# Side-chain replacements in a minibinder against a CBS domain protein

The target was a CBS domain protein from Amycolatopsis.

Target sequence: MLVKDIAVNVPTVTVADPVAKAVRVMAVARLPGLIVVDNHGRPRIVLPGTQVLRLAVPGSYQEDPALARAVDEDHADRFWQELGDLTVGDCLPRQPVKPVTVPESATLLEAAALMARLHSPLLAVVVRDGTLSGAITLERLLTSLALAGFGD

Starting minibinder, 68 residues: SSLEYWRRIYEKYGASEEGKRFLKEEFRRDPDLVESFLRFVKANPGDKALRKFFAEVLIDLLMEMANQ

Co-folded model of the target and the binder:
């Protein structure tokens, strides 16, 4: 059984995408991290779920939390306007986490060894040219190993 | 060489519970040894028992990771 047989499709963003898209993707996808791809679909960055939540907090609330408690509808509209102007690239951490990648032709054992070695709960599945074709979570891999009986 | 090291370890323990405990402790101490042992497994492709043994160790480590 190969990685391609168990990989799942995942939504992605680019550095040029608005932060609002990243927040929406995280809200509907129950992933341990959000994959940021380049313009050619190659995985470049993984944002942990906590990092994506930090993108959703606007700078005005961070500067004065007491004013955030007094927010009315006009302040809520400004909140979405501030968020709408920012891109994923504007909000990246200083040392972005690189995705751990695995070829779609790899065996489940190879994927498990890679995940265990690097302590990564998520593998980005790539094709020969490096473009993202799917992802494997830790839970997906454990389930697949238990059912597959350790096939090649 | 790392292949000779793993061959001696596997000769000593086999696919025993003691061998699993030893590998788990080694892999926790130095995670790069996981890749080293994978190379040993690949060097013995006809040994299905070795492959199963390694898979069982990896499952244990990944289950520990999932419980963190």
């Amino acid at each position: 059984m190969l990685v391609k047989d168990i990989a799942v499709n995942v939504p992605t963003v680019t550095v040029a995408d608005p932060v609002a898209k990243a927040v929406r993707v995280m809200a509907v996808a129950r992933l341990p991290g959000l994959i940021v791809v380049d313009n050619h679909g190659r995985p470049r960055i993984v944002l942990p779920g906590t990092q994506v939540l930090r993108l959703a907090v606007p700078g005005s609330y961070q500067e004065d939390p007491a004013l955030a408690r007094a927010v009315d509808e006009d302040h809520a509209d400004r909140f979405w306007q501030e968020l709408g102007d920012l891109t994923v690239g504007d909000c990246l951490p200083r040392q972005p986490v690189k995705p751990v990648t695995v070829p779609e032709s790899a065996t489940l054992l190879e994927a498990a060894a890679l995940m265990a070695r690097l302590h990564s709960p998520l593998l980005a599945v790539v094709v020969r040219d490096g473009t993202l074709s799917g992802a494997i979570t830790l839970e997906r891999l454990l389930t697949s190993l238990a059912l597959a009986g350790f096939g090649d | 060489s790392s292949l000779e090291y793993w061959r001696r370890i596997y000769e000593k323990y086999g696919a025993s519970e003691e061998g699993k405990r030893f590998l788990k402790e080694e892999f926790r101490r130095d995670p790069d040894l996981v890749e080293s042992f994978l190379r040993f497994v690949k060097a013995n492709p006809g040994d299905k028992a070795l492959r199963k043994f390694f898979a069982e160790v990896l499952i244990d480590l990944l289950m520990e990771m999932a419980n963190q």

All structures and binding outcomes described here were computed predictions, and none was measured.

## Mutant 1: L62W

L62W scored far below the starting design, which remained the parent, meaning the best design so far. In binder helix 4, L62 had nestled among target residues A112, M115, A116, L138 and L142. With tryptophan there, the binder could not be placed reliably on the target. The indole ring was probably too large for this hydrophobic pocket.

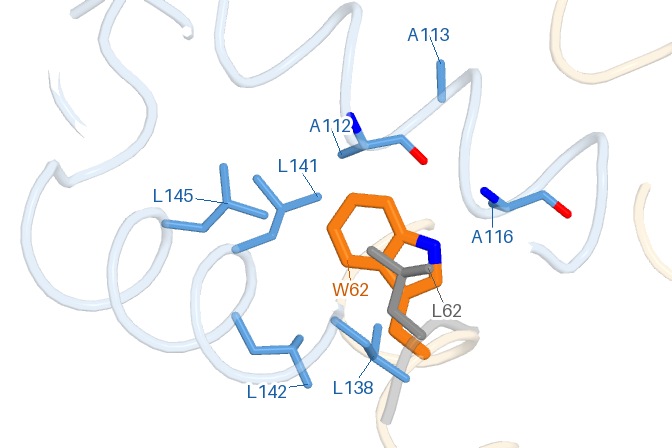
L62W overlaid on the parent's pose, with the old side chain in gray, the new one in orange and target residues, including A112, A116, L138 and L142, in blue. The close-ups each come from a single predicted structure, whose polar contacts are dashed; only those that persist from model to model count as bonds in the text.

## Mutant 2: P31E

The replacement P31E came out far behind the parent in the prediction. P31, in binder helix 3, had rested against target R117, and the mutant gave no dependable complex. Although glutamate can pair with arginine, the compact ring and restricted backbone of proline may have mattered more here than an opposite charge.

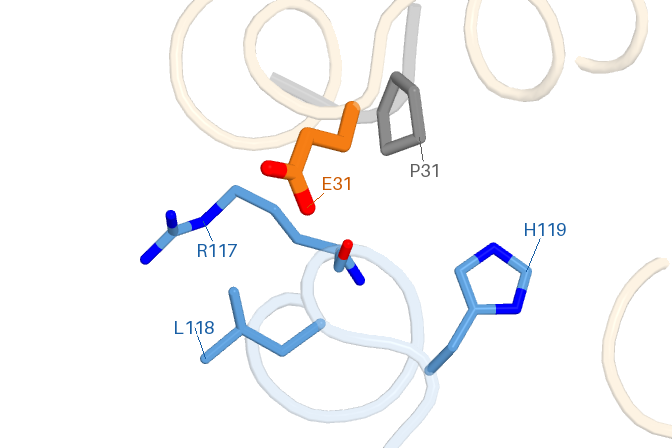
P31E superimposed on the parent's pose, beside target R117, L118 and H119.

## Mutant 3: A66E

With A66E, the design scored far above the parent and took its place. Near the end of binder helix 4, alanine had touched only target L138, whereas glutamate reached L142 as well. Its longer side chain may have covered more of this hydrophobic surface while leaving the carboxylate in water. The predicted gain came despite the loss of a salt bridge between binder E35 and target R117.

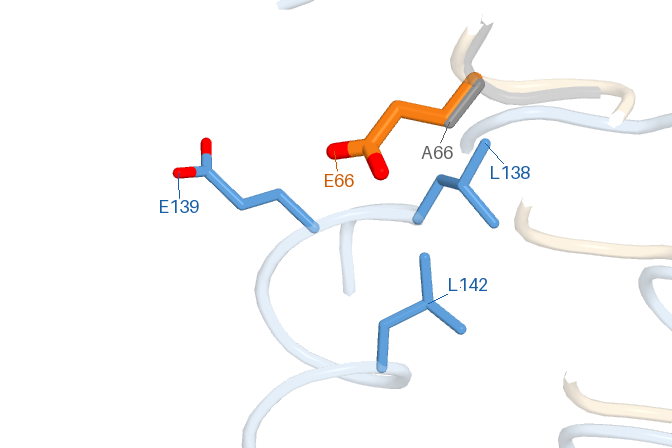
A66E with target L138, E139 and L142.

## Mutant 4: E66M

E66M fell far behind its new parent in the prediction, so glutamate stayed. Methionine kept the contacts with target L138 and L142 and added one with E139. Reaching L142 therefore seemed insufficient to account for the benefit of glutamate. Its charge or polarity may have contributed, though the contacts did not show how.

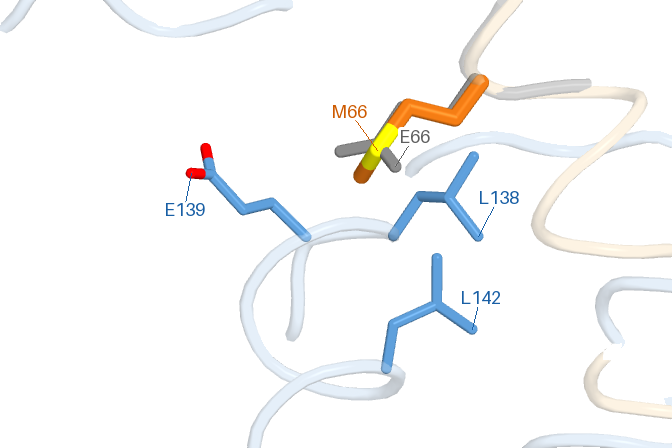
E66M beside target L138, E139 and L142.

## Mutant 5: E56G

The E56G mutant scored below the parent. In binder helix 4, E56 had lain close to the like charge of target D152, while glycine made no consistent contact with the target. Removing a repulsion might have been expected to help, but glycine favors helices poorly, and a loosened helix 4 could have outweighed any relief.

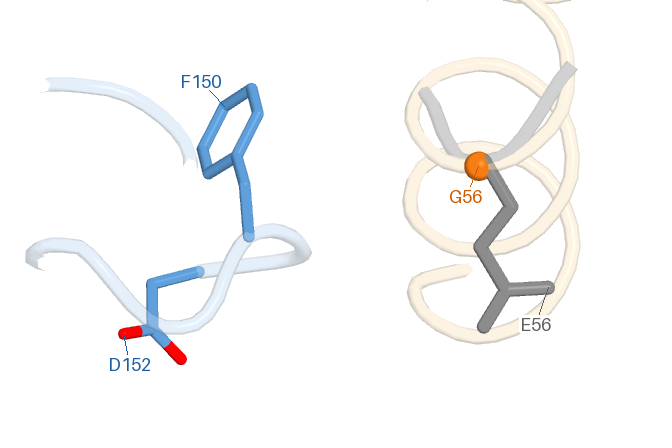
E56G near target F150 and D152.

## Mutant 6: E35K

Reversing a charge in binder helix 3 with E35K put the design far behind in the prediction. E35 had only grazed target R117 in the parent, yet the lysine mutant had no convincing bound arrangement. Repulsion between lysine and that arginine was a plausible cause, suggesting that charge can matter even where direct contact is slight.

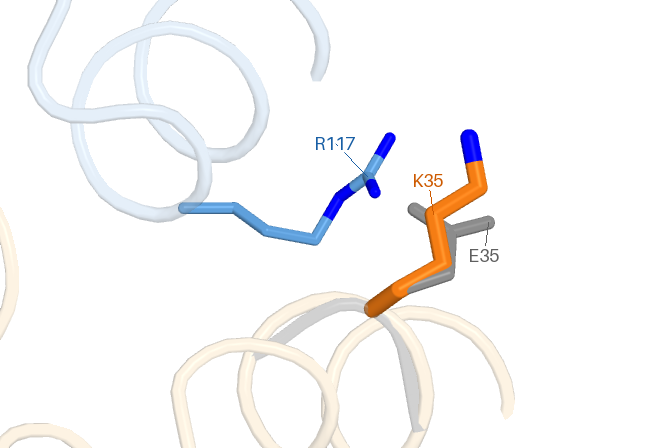
E35K laid over the parent's pose, next to target R117.

## Mutant 7: L62K

L62K scored far below the parent. Leucine had filled the pocket lined by target A112, M115, A116, L138 and L142, and with lysine the prediction settled on no trustworthy complex. Burying a charged amino group among these nonpolar side chains would probably have cost its hydration without offering it a partner.

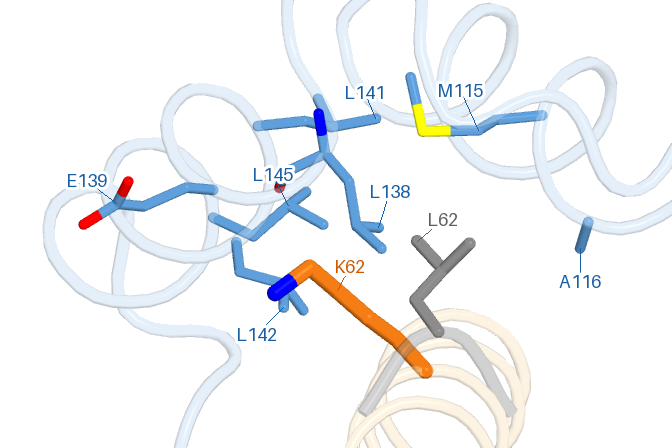
L62K placed on the parent's pose, among target residues including M115, A116, L138 and L142.

## Mutant 8: L62I

The prediction left L62I far behind the parent. Leucine's contacts across the same target pocket gave way to an uncertain placement of the binder. Isoleucine matches leucine in size and is similarly hydrophobic, but it branches closer to the backbone. Taken with the tryptophan and lysine mutants, this suggested that the pocket selected for shape as well as nonpolar character.

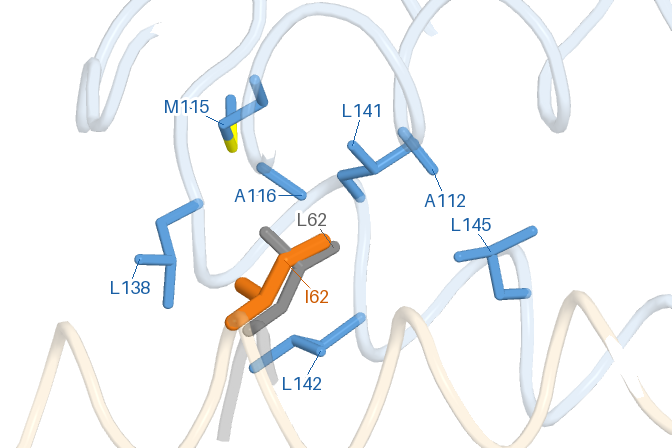
L62I with surrounding target residues, including A112, M115, A116, L138 and L142.

## Mutant 9: E66W

E66W scored far below the parent. Like methionine, tryptophan retained glutamate's contacts with target L138 and L142 and also lay against E139. Both large hydrophobic replacements thus touched more of the target and fared much worse. One reading was that this position near the binder's C-terminus stayed partly exposed and suited a side chain with a charged tip.

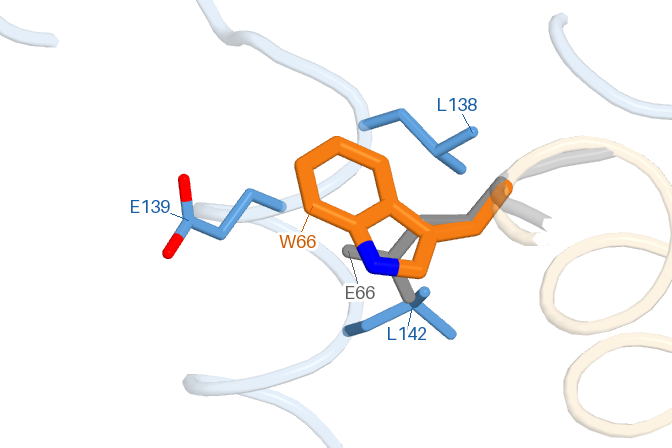
E66W alongside target L138, E139 and L142.

## Mutant 10: A55S

A55S, in binder helix 4, came out behind in the prediction. Alanine had sat against target F150, while serine lost that contact and only brushed target L109. Elsewhere, binder L38 gained a contact with target L109, and binder K52 and E56 met target F150, without making up the difference. A hydroxyl group was probably less suited to the aromatic ring than a plain methyl group.

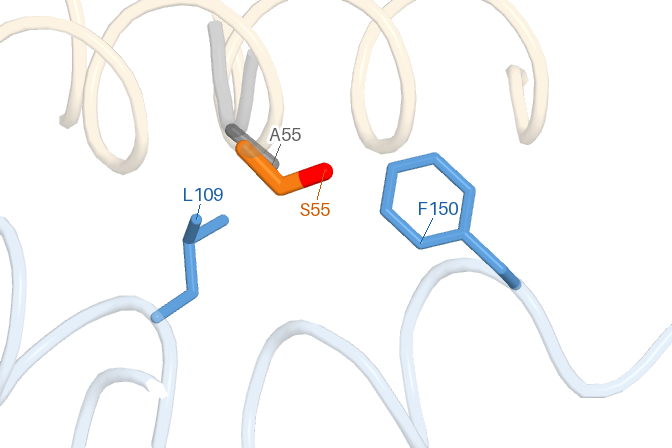
A55S with target L109 and F150.

## Mutant 11: V34I

The V34I mutant scored above the parent and was carried forward, together with E66. In binder helix 3, valine had contacted target A113 and R117. Isoleucine kept both and extended to A116, and binder L38 came to rest against target E110. The extra methylene group appeared to fill spare room along the target helix while preserving the branched, nonpolar character of the position.

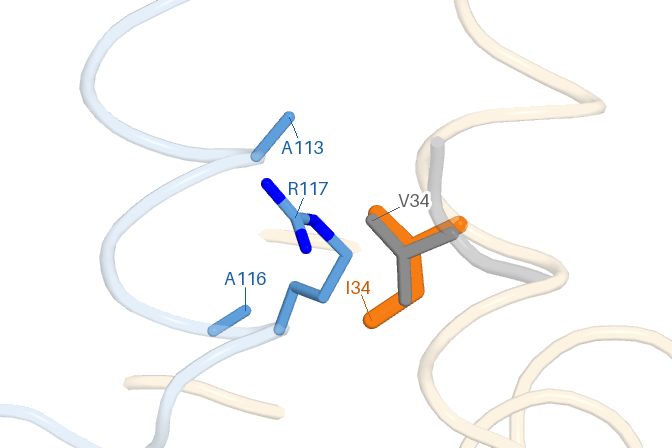
V34I facing target A113, A116 and R117.

## Mutant 12: P31D

P31D ended up behind the updated parent in the prediction. Aspartate preserved proline's contact with target R117 and also touched target H119, to which it formed a hydrogen bond. These added interactions did not explain the decline. Since both acidic replacements at this position lost ground, proline may have served mainly to shape the beginning of binder helix 3.

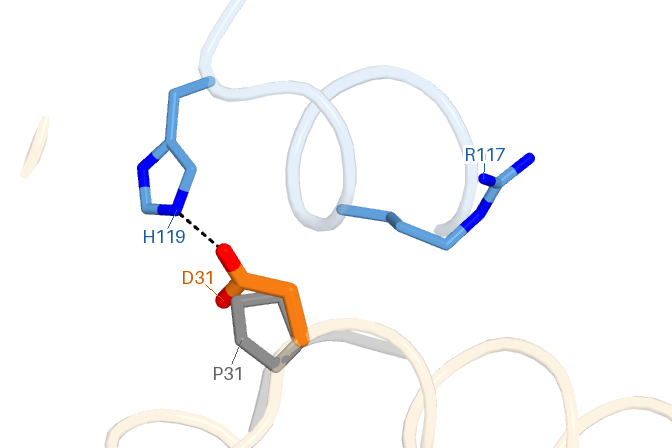
P31D next to target R117 and H119.

## Mutant 13: M65E

With M65E, the design scored far below the parent. Methionine, in binder helix 4, had lain along target loop residues H119 and S120. Glutamate still touched H119 and hydrogen-bonded to it, but no longer met S120. The new bond apparently could not repay the loss of a flexible nonpolar side chain, or the cost of drawing a charge partly out of water.

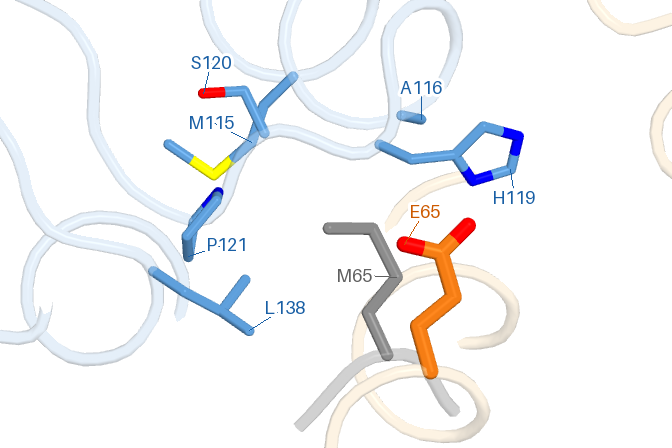
M65E with target H119, S120, P121 and nearby residues.

## Mutant 14: K52R

K52R scored about level with the parent, and lysine was retained. From binder helix 4, K52 had made only glancing contact with target G149, F150 and D152. Arginine leaned on F150 and formed a hydrogen bond to its backbone. That interaction may have been worth little because it involved a terminal loop of the target, where water could compete for it.

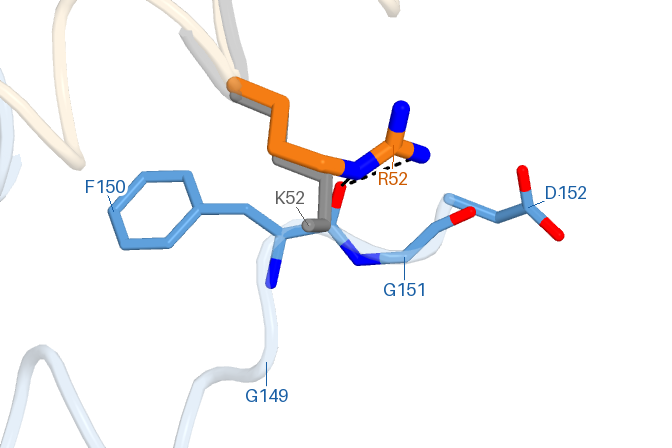
K52R by target G149, F150, G151 and D152.

## Mutant 15: M63V

The prediction for M63V was essentially unchanged from the parent, and the replacement was not kept. Methionine and valine both contacted target L142 from binder helix 4. A shorter hydrophobic side chain seemed adequate here, in contrast to the strict requirements of neighboring binder position 62.

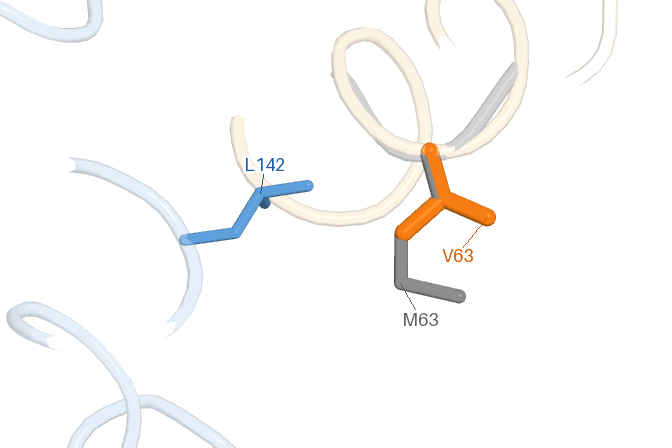
M63V against target L142.

## Mutant 16: D32Y

D32Y came out behind the parent in the prediction. In binder helix 3, aspartate and tyrosine each only skimmed target R117, so the contacts offered no clear explanation. D32 had formed a salt bridge with that arginine in the starting design, and its negative charge may still have been useful at a distance.

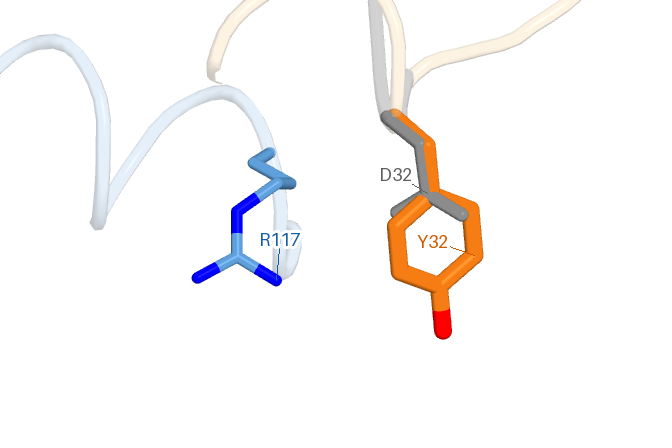
D32Y near target R117.

## The final design and what the predictions favored

The best design overall was mutant 11, which carried V34I and A66E. It scored far above the starting design, and its interface was predicted with confidence.

Final sequence: SSLEYWRRIYEKYGASEEGKRFLKEEFRRDPDLIESFLRFVKANPGDKALRKFFAEVLIDLLMEMENQ

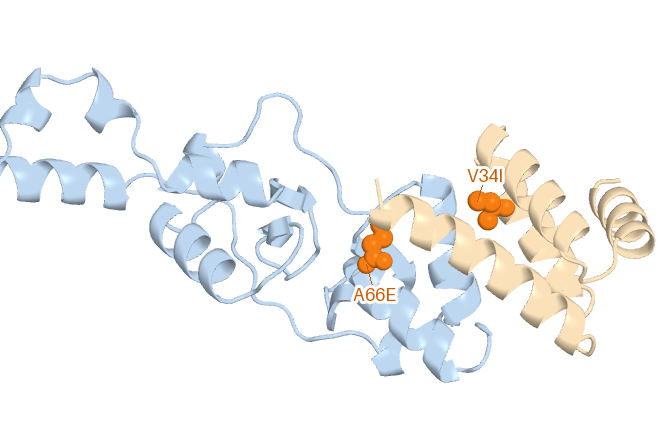
The whole final complex, with the target in pale blue, the binder in pale orange and the side chains changed by V34I and A66E as orange spheres.

The predictions favored a hydrophobic face built from binder helices 3 and 4. At its center, position 62 called for leucine in the pocket formed by target A112, M115, A116, L138 and L142. Isoleucine was preferred to valine at binder position 34, alanine to serine at 55 against target F150, and methionine to glutamate at 65 against target H119 and S120. Binder position 63 accepted either methionine or valine. Binder F54, L58 and I59 completed this face in the model but were never varied.

Around that core, the predictions favored glutamate at binder position 66, proline at 31, and acidic residues at 32 and 35 near target R117. Lysine and arginine served about equally at binder position 52. The modelled salt bridge from binder K42 to target E110 appeared in both the starting and final designs, although its value went untested.

The changes to avoid, for predicted binding, were a bulky, charged or differently branched residue at binder position 62, a large hydrophobic one at 66, an acid at 31 or 65, lysine at 35, tyrosine at 32, serine at 55 and glycine at 56. Added contacts or hydrogen bonds alone were a poor guide, and the shape and polarity of each side chain appeared to count for more.